# Heavy- and Light-Chain Contacts on a Cupin Domain: A Worked Example

The target is an (S)-ureidoglycine aminohydrolase cupin domain-containing protein from Clonostachys, and the binder is an antibody Fv made of a VH and a VL domain.

Target sequence: MPIEYKQGGFANQSAELPQVAPNVRAFMKDSLSSRSKVPLTAGYFRLEKDKKQSIVYEFDEVKCFIEGECTISDEVGTKVTVHAGDIVLFNNGTTATFQCESDSSALAFYCVQRSRM

Starting binder sequence: VH: DVQLQESGPSLVKPSQTLSLTCSVTGDSITLYSLSWIRKFPGNRLEYMGYVLAFGGAKYNPSLKSRISITRDTSKNQYYLDLNSVTTEDTATYYCANISGEYWGQGTLVTVSA VL: DIVLTQSPATLSVTPGNSVSLSCRASQSVDDYLHWYQQKSHESPRLLIKFATTRLSGIPSRFSGSGSGTDFTLSINSVETEDFGMYFCQQTSTFPFTFGGGTKLEIK

Structure prediction before any mutation:
Amino acid sequence: MPIEYKQGGFANQSAELPQVAPNVRAFMKDSLSSRSKVPLTAGYFRLEKDKKQSIVYEFDEVKCFIEGECTISDEVGTKVTVHAGDIVLFNNGTTATFQCESDSSALAFYCVQRSRM
Amino acid sequence: DVQLQESGPSLVKPSQTLSLTCSVTGDSITLYSLSWIRKFPGNRLEYMGYVLAFGGAKYNPSLKSRISITRDTSKNQYYLDLNSVTTEDTATYYCANISGEYWGQGTLVTVSA
Amino acid sequence: DIVLTQSPATLSVTPGNSVSLSCRASQSVDDYLHWYQQKSHESPRLLIKFATTRLSGIPSRFSGSGSGTDFTLSINSVETEDFGMYFCQQTSTFPFTFGGGTKLEIK
């Protein structure tokens, strides 16, 4: 199909995002994936308030934050506080540390260079 | 809605490998990290390990040398292999997503000569 | 490993009365403590995640409280369908562990 469509956007999907790992309050779900040899996969990511949490990125990924506020740092000392509308690129090999201080969860759209899981 | 179902042998002889399959159906199943849990006679639950949606696996140290949890994304299936079983491995085996919101029905595996 | 000690082991109750089930962890698990119900011949059913968050579809008579090492599952006005085993589980520190369970039975 030339265009593939997923109705519902983040509003319908964010509440049902599966947990990424048992000891992390981070949730994500792939929504669409291209069929090329090096595919793009798009989805939504939600991070709840918790202690600092680290994610190792094994693929290039972009996040665009939709709601909430979260502090992100990397292994070389870069530290940013992101808000709605901000974009972050996670290069393959990055260890990113997240901390969401808001009682409202942080929500992001992501696009990652990997097959749909 | 997500559904999980265990399948495999109900009887295994000591020293053999116990191999189970968890089949996952429903929306978003390719995003689920999956756990294997077993319940021994006498109501003791043991968390055996998990495999993450993005490929990493972690095993209970009590089983480390004997256990393997793997995934086939093309079939939406997860596998448990437990080597060198003894009668102490007799239990009901469950697959569940890592948040514990979805469980299979469980399968009783008896290890007996 | 973190040991979760559930008490009492058996709790007999007349339907309509309220009960509290205890889970004590050998070290802090923050709020990474979850409560399951398991009836005879059924799979475990998650009731409460992260100590206090009731899952969708779980009756409001179930509630969880506590943090750190001391946790409580409360059932207000027990119904006949509530009888069975209750387990707590921690997911703070791997290997994740379950408590030994509390059997809730009719008095």

Every structure here is a computed model, and every statement that one variant binds better or worse than another is likewise a computational prediction, not a measurement. Residues are numbered sequentially along each chain.

## The heavy-chain loops

The first variant joins two VH mutations, F54M in CDR H2 and S99Y in CDR H3. My guess is that F54M/S99Y weakens binding, and by a wide margin, so the starting design remains the reference. In that design VH Phe54 rests against the target's Met117, while VH Ser99 makes only slight contact with the target's Gln19. The variant's model is too uncertain to show where Met54 and Tyr99 settle. Methionine does keep position 54 nonpolar, so loss of greasy character there is not an obvious explanation, and the pair cannot be divided into separate effects.

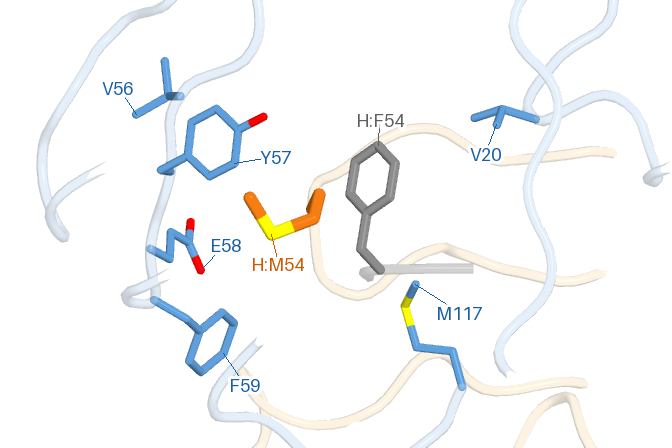
VH F54M near the target's Met117, Val20 and Phe59, with the old side chain in gray, the new one in orange and target residues in blue. Only one of the repeated predictions is pictured each time, with dashes for its possible hydrogen bonds; only those that persist from model to model count as bonds in the text.

The next variant carries one mutation, VH S33D in CDR H1. Predicted binding after S33D is far worse than that of the reference, which is kept. VH Ser33 is a small residue that only grazes the target's Val20. No reliable placement emerges for Asp33. Since this is a single change, the predicted loss belongs to it, and a likely reason is that aspartate brings a negative charge to a spot beside a nonpolar valine.

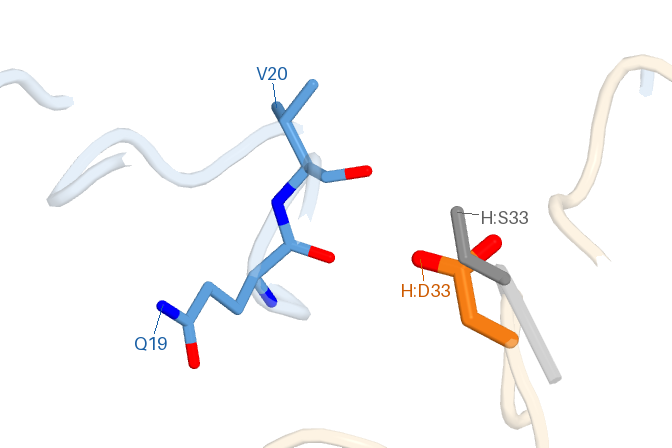
VH S33D beside the target's Gln19 and Val20.

VH S99Y now returns with a different partner, VL D31K in CDR L1. If S99Y/D31K goes ahead, the reference is expected to be much the better binder of the target, and it stays in place. VL Asp31 forms a salt bridge with the target's Arg25, and VH Ser99 still has only its slight contact with Gln19. Neither new side chain can be placed with confidence. Lysine reverses the charge at VL position 31, so it would probably repel Arg25 where aspartate attracted it. How much of the loss comes from Tyr99 remains open.

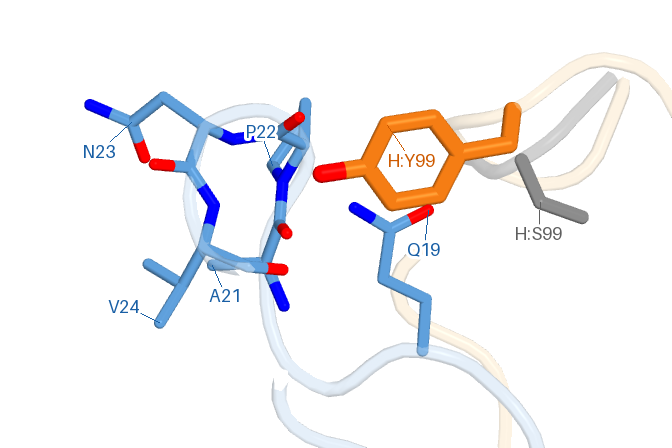
VH S99Y laid onto the earlier design's pose, near the target's Gln19, Ala21 and Pro22.

## The light-chain loops L1 and L3

The next pair is VH L31H in CDR H1 and VL Y32R in CDR L1. My guess is that L31H/Y32R weakens binding, so the reference does not change. VH Leu31 has no lasting contact with the target. VL Tyr32 is far busier: its side chain hydrogen-bonds to the backbone of the target's Asn23 and to Asp50, and it also lies against Asn23, Arg25 and Asp50. The model leaves the replacements unresolved. Arginine could in principle attract Asp50, but it also brings a positive charge close to the target's Arg25, which may be part of the problem.

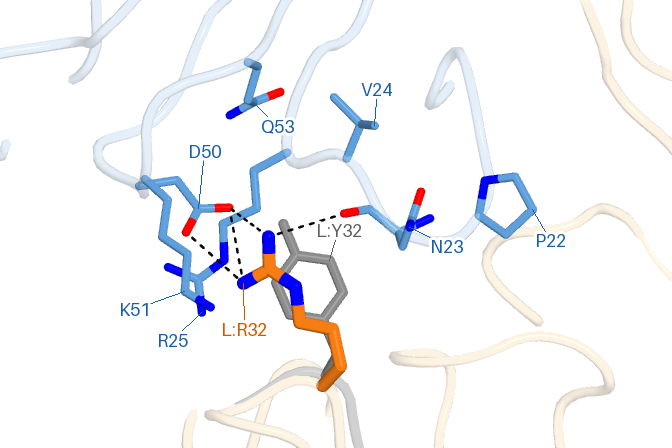
VL Y32R among the target's Asn23, Arg25 and Asp50.

Two CDR L3 mutations follow, VL S92G and VL F96H. Predicted binding after S92G/F96H is worse than that of the reference, which carries on unchanged. VL Ser92 has a marginal contact with the target's Asn23, whereas VL Phe96 sits against Pro22. Where Gly92 and His96 end up is uncertain. Histidine is still a ring but a more polar one, perhaps a poorer match for proline; the removal of the serine side chain could contribute too.

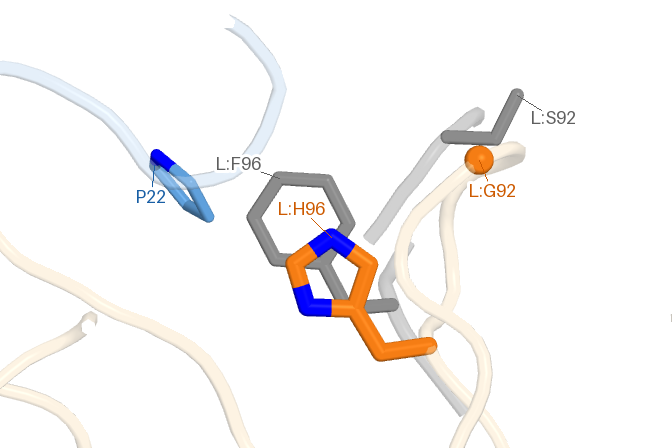
VL S92G and F96H near the target's Pro22.

## The outer part of CDR H1

VH S28Y is tested alone, early in CDR H1. If S28Y goes ahead, the reference is predicted to be the better binder of the target, and it holds its place. VH Ser28 has no steady contact with the target, so no interaction is known to be given up. The position of Tyr28 is not dependable either. The contacts therefore do not explain this result.

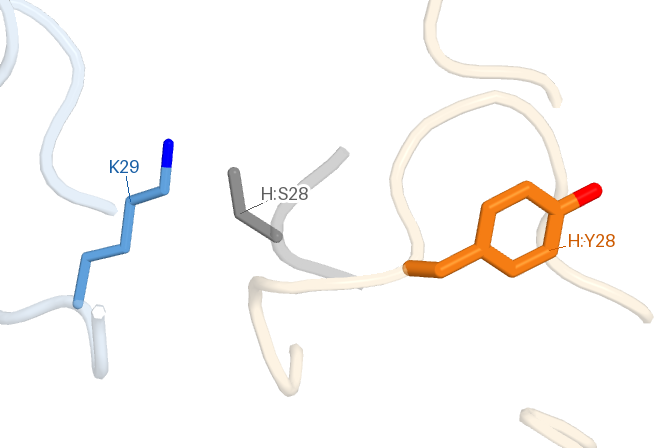
VH S28Y laid onto the earlier design's pose, near the target's Lys29.

The same VH position changes again, this time as S28H, together with VL F96Y in CDR L3. My guess is that S28H/F96Y strengthens binding, and this variant becomes the new reference. VH His28 now lightly touches the target's Lys29, where serine had no lasting contact. VL Tyr96 keeps the contact with Pro22 and adds one with Asn23. Elsewhere, VH Leu52 loses its contact with Ala21 and VL Tyr32 loses its contact with Arg25. Tyrosine keeps an aromatic face for proline while adding polarity, which may suit a site that also includes asparagine. The two mutations arrived together, however, so neither can claim the improvement.

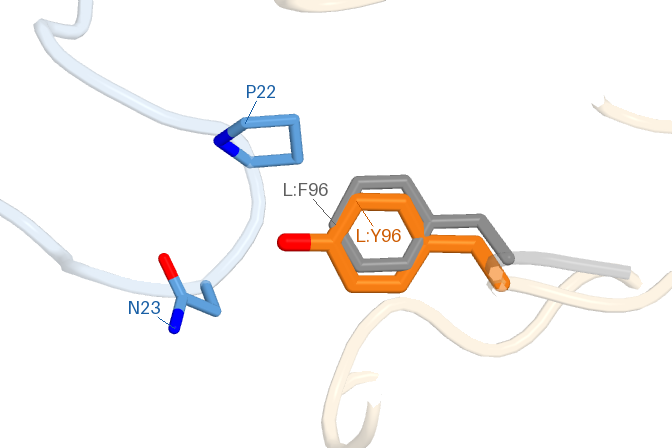
VL F96Y beside the target's Pro22 and Asn23.

## VL residues 31 and 32 in CDR L1

VL D31S is a single mutation. Predicted binding after D31S is better than that of the reference, so D31S is carried forward. The salt bridge between VL Asp31 and the target's Arg25 gives way to a hydrogen bond from Ser31 to the same arginine. Nearby, VL Tyr32 regains contact with Arg25, while VH Phe54 loses a contact with Arg114 and VL Tyr96 loses the one with Asn23. This tally of gains and losses does not clearly account for the improvement. It does show that a formal charge pair is not required at this position.

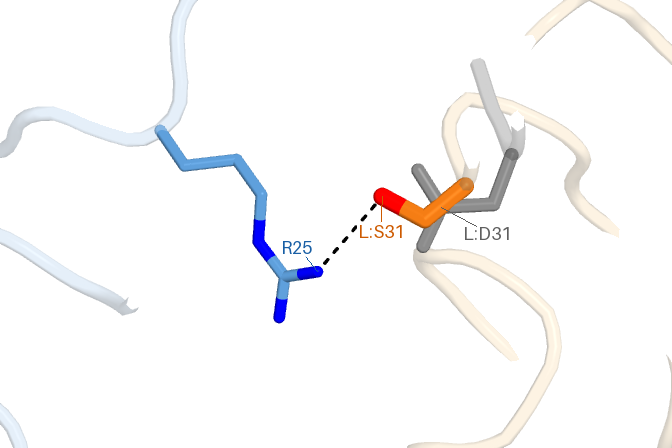
VL D31S at the target's Arg25.

The next variant restores aspartate with VL S31D and adds VL Y32A. If S31D/Y32A goes ahead, the reference is expected to be much the better binder of the target, and it is retained. VL Ser31 gives up its place as hydrogen-bonding partner of Arg25. VL Tyr32 currently hydrogen-bonds to the backbone of the target's Asn23 and Arg25 and to Asp50, and lies against Asn23, Val24, Arg25 and Asp50. The model does not settle on positions for the new residues. Alanine has neither a ring nor a polar group, so it cannot reproduce those side-chain contacts, although the change at position 31 may also matter.

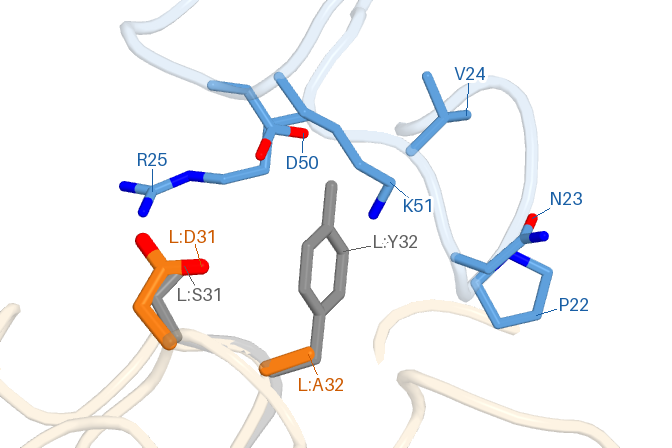
VL S31D and Y32A laid onto the earlier design's pose, near the target's Asn23, Arg25 and Asp50.

VL Y32S then tests position 32 alone. My guess is that Y32S weakens binding severely, leaving the reference as it was. The tyrosine's hydrogen bonds and its broad contact with Asn23, Val24, Arg25 and Asp50 are all at stake, and Ser32 has no dependable placement. Serine keeps a hydroxyl but lacks the ring, so it is probably too small to cover the same surface. With no second mutation present, the predicted loss can be assigned to this position.

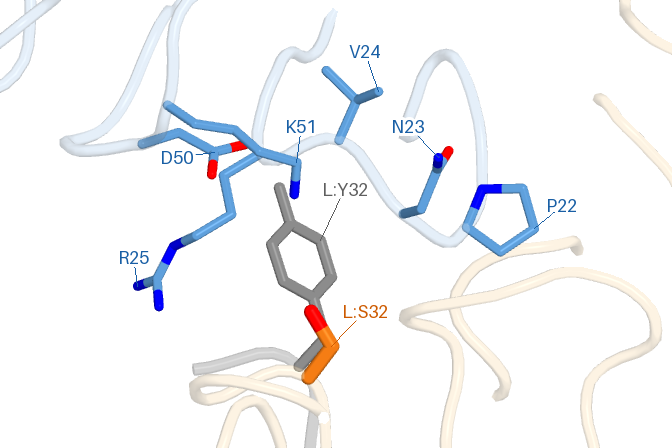
VL Y32S near the target's Asn23, Arg25 and Asp50.

## CDR H3 and its neighbors

Two VH mutations come next, L31Y in CDR H1 and I98L in CDR H3. Predicted binding after L31Y/I98L is far worse than that of the reference, which stands. Here the model is informative, yet the contacts look healthy: Leu98 still meets the target's Ala21 and Pro22 as Ile98 did, Tyr31 gains a faint contact with Met117, and VH Asp27 forms a salt bridge with Lys29. Nothing in that list explains so large a loss. Similar contacts, evidently, do not guarantee a similar prediction.

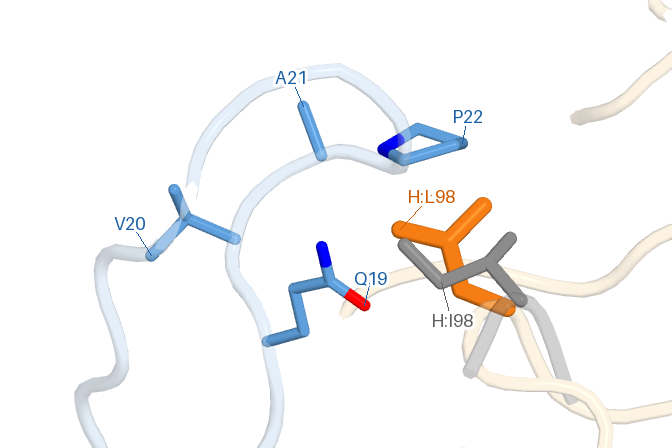
VH I98L near the target's Gln19, Ala21 and Pro22.

The following variant combines VH E101A in CDR H3 with VL Y32F in CDR L1. If E101A/Y32F goes ahead, the reference is predicted to be the better binder of the target by a large margin, and it remains in force. VH residue 101 has no steady target contact before or after the change. VL Phe32 still lies against the target's Asn23, Val24, Arg25 and Asp50, but the tyrosine's hydrogen bonds are gone; VL Ser31 picks up one with Asp50. Phenylalanine lacks tyrosine's hydroxyl, and that missing polarity is a plausible cause, though E101A cannot be ruled out.

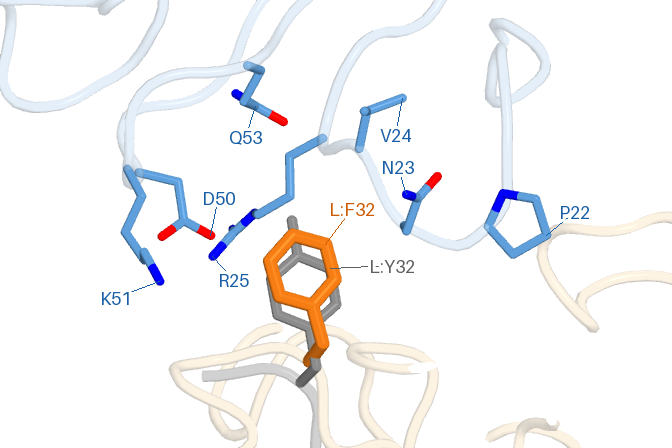
VL Y32F among the target's Asn23, Val24, Arg25 and Asp50.

VH S99T is examined on its own. My guess is that S99T weakens binding markedly, so the reference is kept. Serine only brushes the target's Gln19, while Thr99 makes fuller contact with it. On contacts alone this should look like a gain, so they do not explain the outcome. The mutation adds just one methyl group, which suggests that this position tolerates little change.

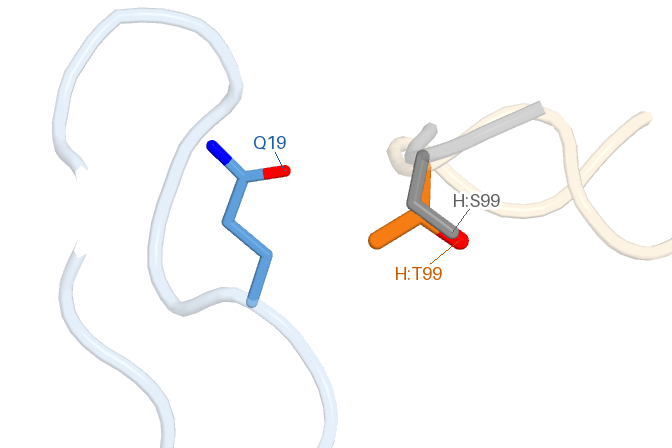
VH S99T beside the target's Gln19.

## VH residues 29 and 57

This variant pairs VH I29E in CDR H1 with VH A57I in CDR H2. Predicted binding after I29E/A57I is better than that of the reference, and both mutations are carried forward. VH Ile29 had only a slight contact with the target's Arg116. Glu29 forms a salt bridge with Lys6, and its backbone hydrogen-bonds to Arg116. VH residue 57 has no steady target contact as alanine or as isoleucine. Opposite charges on Glu29 and Lys6 offer a reasonable explanation, but A57I could still contribute in a way the contacts do not reveal.

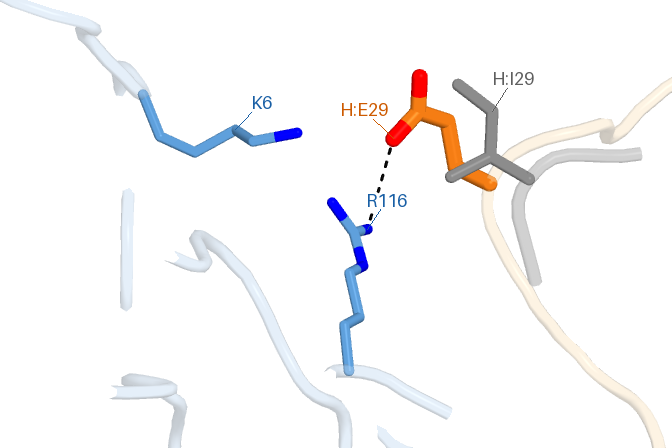
VH I29E near the target's Lys6 and Arg116.

## The light-chain face, revisited

Two VL mutations are made together, Y32Q in CDR L1 and F50D in CDR L2. If Y32Q/F50D goes ahead, the reference is expected to be the far better binder of the target, and it is not replaced. VL Tyr32 has the hydrogen bonds and wide contact already described, and VL Phe50 lies against the target's Arg25 and Phe27. Gln32 and Asp50 cannot be located reliably. Both mutations remove an aromatic ring, a likely cost here, but their shares cannot be told apart.

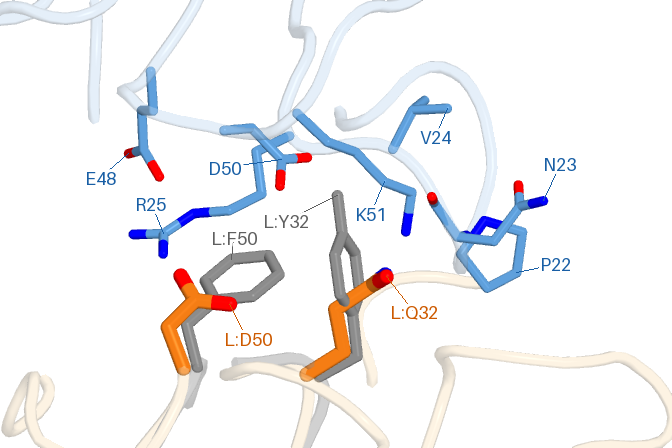
VL Y32Q and F50D laid onto the earlier design's pose, near the target's Arg25, Asn23 and Asp50.

VH E29K and VL Y32A form the next pair. My guess is that E29K/Y32A greatly weakens binding, and the reference persists. VH Glu29 has its salt bridge with the target's Lys6, and VL Tyr32 its contacts from Asn23 to Asp50. The model gives no trustworthy position for either replacement. Lysine at VH position 29 would set a positive charge against Lys6, which is likely unfavorable, while alanine again strips VL position 32 of its ring and hydroxyl. The result does not separate the two.

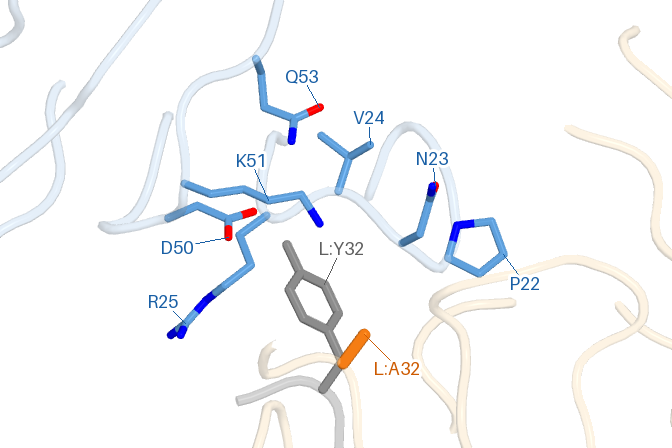
VL Y32A near the target's Asn23, Arg25 and Asp50.

## VH residue 98 at the center of CDR H3

VH I98M is paired with VL T53P in CDR L2. Predicted binding after I98M/T53P is far worse than that of the reference, which is left intact. VH Ile98 nestles against the target's Gln19, Ala21 and Pro22, and VL Thr53 has a minor contact with Arg25. Neither Met98 nor Pro53 is placed with confidence. Methionine is nonpolar like isoleucine but more flexible, so shape may matter as well as greasiness; T53P may also play a part.

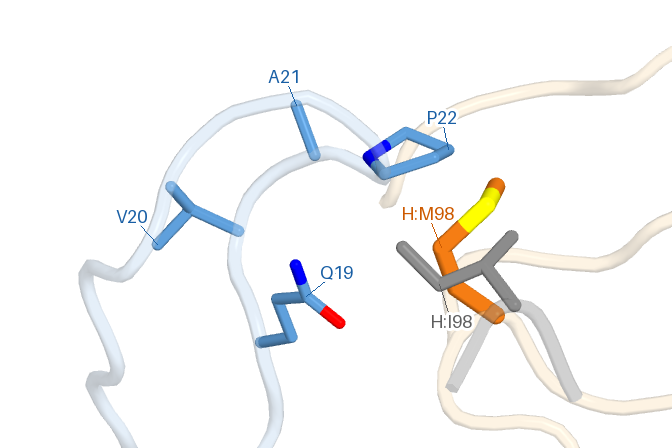
VH I98M near the target's Gln19, Ala21 and Pro22.

VH I98D changes the same residue alone. If I98D goes ahead, the reference is predicted to be much the better binder of the target, and it is kept. The isoleucine's contacts with Gln19, Ala21 and Pro22 are what the mutation puts at risk, and Asp98 has no settled position in the model. A charged side chain is a poor match for a surface containing alanine and proline, which probably explains the loss.

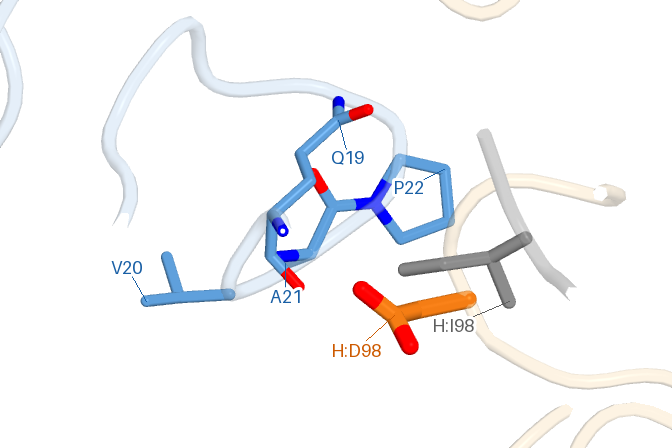
VH I98D near the target's Gln19, Ala21 and Pro22.

The overall best design is therefore the variant that introduced I29E/A57I. It carries S28H, I29E and A57I in VH, with D31S and F96Y in VL, and is predicted to bind far better than the starting design.

Final binder sequence: VH: DVQLQESGPSLVKPSQTLSLTCSVTGDHETLYSLSWIRKFPGNRLEYMGYVLAFGGIKYNPSLKSRISITRDTSKNQYYLDLNSVTTEDTATYYCANISGEYWGQGTLVTVSA VL: DIVLTQSPATLSVTPGNSVSLSCRASQSVDSYLHWYQQKSHESPRLLIKFATTRLSGIPSRFSGSGSGTDFTLSINSVETEDFGMYFCQQTSTFPYTFGGGTKLEIK

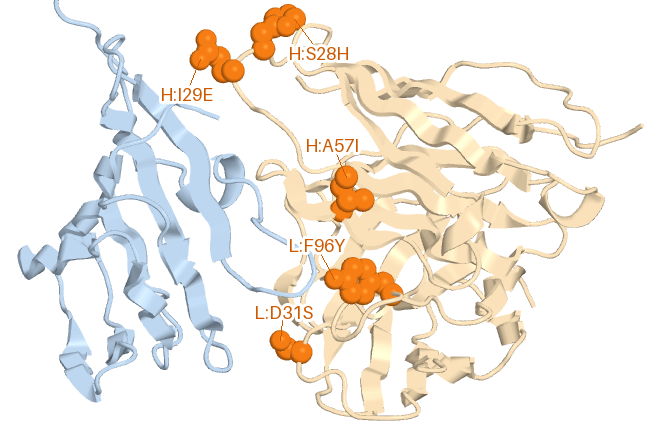
The whole final complex, with the target in pale blue, the binder in pale orange and the side chains that differ from the start as orange spheres.

## What this target wants from a binder

The predictions favor a tyrosine at VL position 32 above all. Its side chain serves the target's Asn23, Arg25 and Asp50 with both a ring and hydrogen bonds. Serine alone loses heavily there, and arginine, alanine, glutamine and phenylalanine all appear in losing variants, though always with a second mutation.

At VH position 98, they favor isoleucine against Gln19, Ala21 and Pro22. Aspartate is clearly disfavored; leucine and methionine also fare badly, but only in pairs. Around Pro22, an aromatic residue at VL position 96 looks suitable, with tyrosine in an improving pair and histidine in a losing one. VL Phe50, against Arg25 and Phe27, also seems worth keeping, on thinner evidence.

Charge needs care. Glutamate at VH position 29 suits Lys6, with the credit shared with A57I. At VL position 31, serine's hydrogen bond to Arg25 is preferred to aspartate's salt bridge, while lysine appears only in a losing pair.

Finally, the predictions advise against aspartate at VH position 33, tyrosine at VH position 28 and even threonine at VH position 99. Light contact with the target, or none, does not make a position free to change.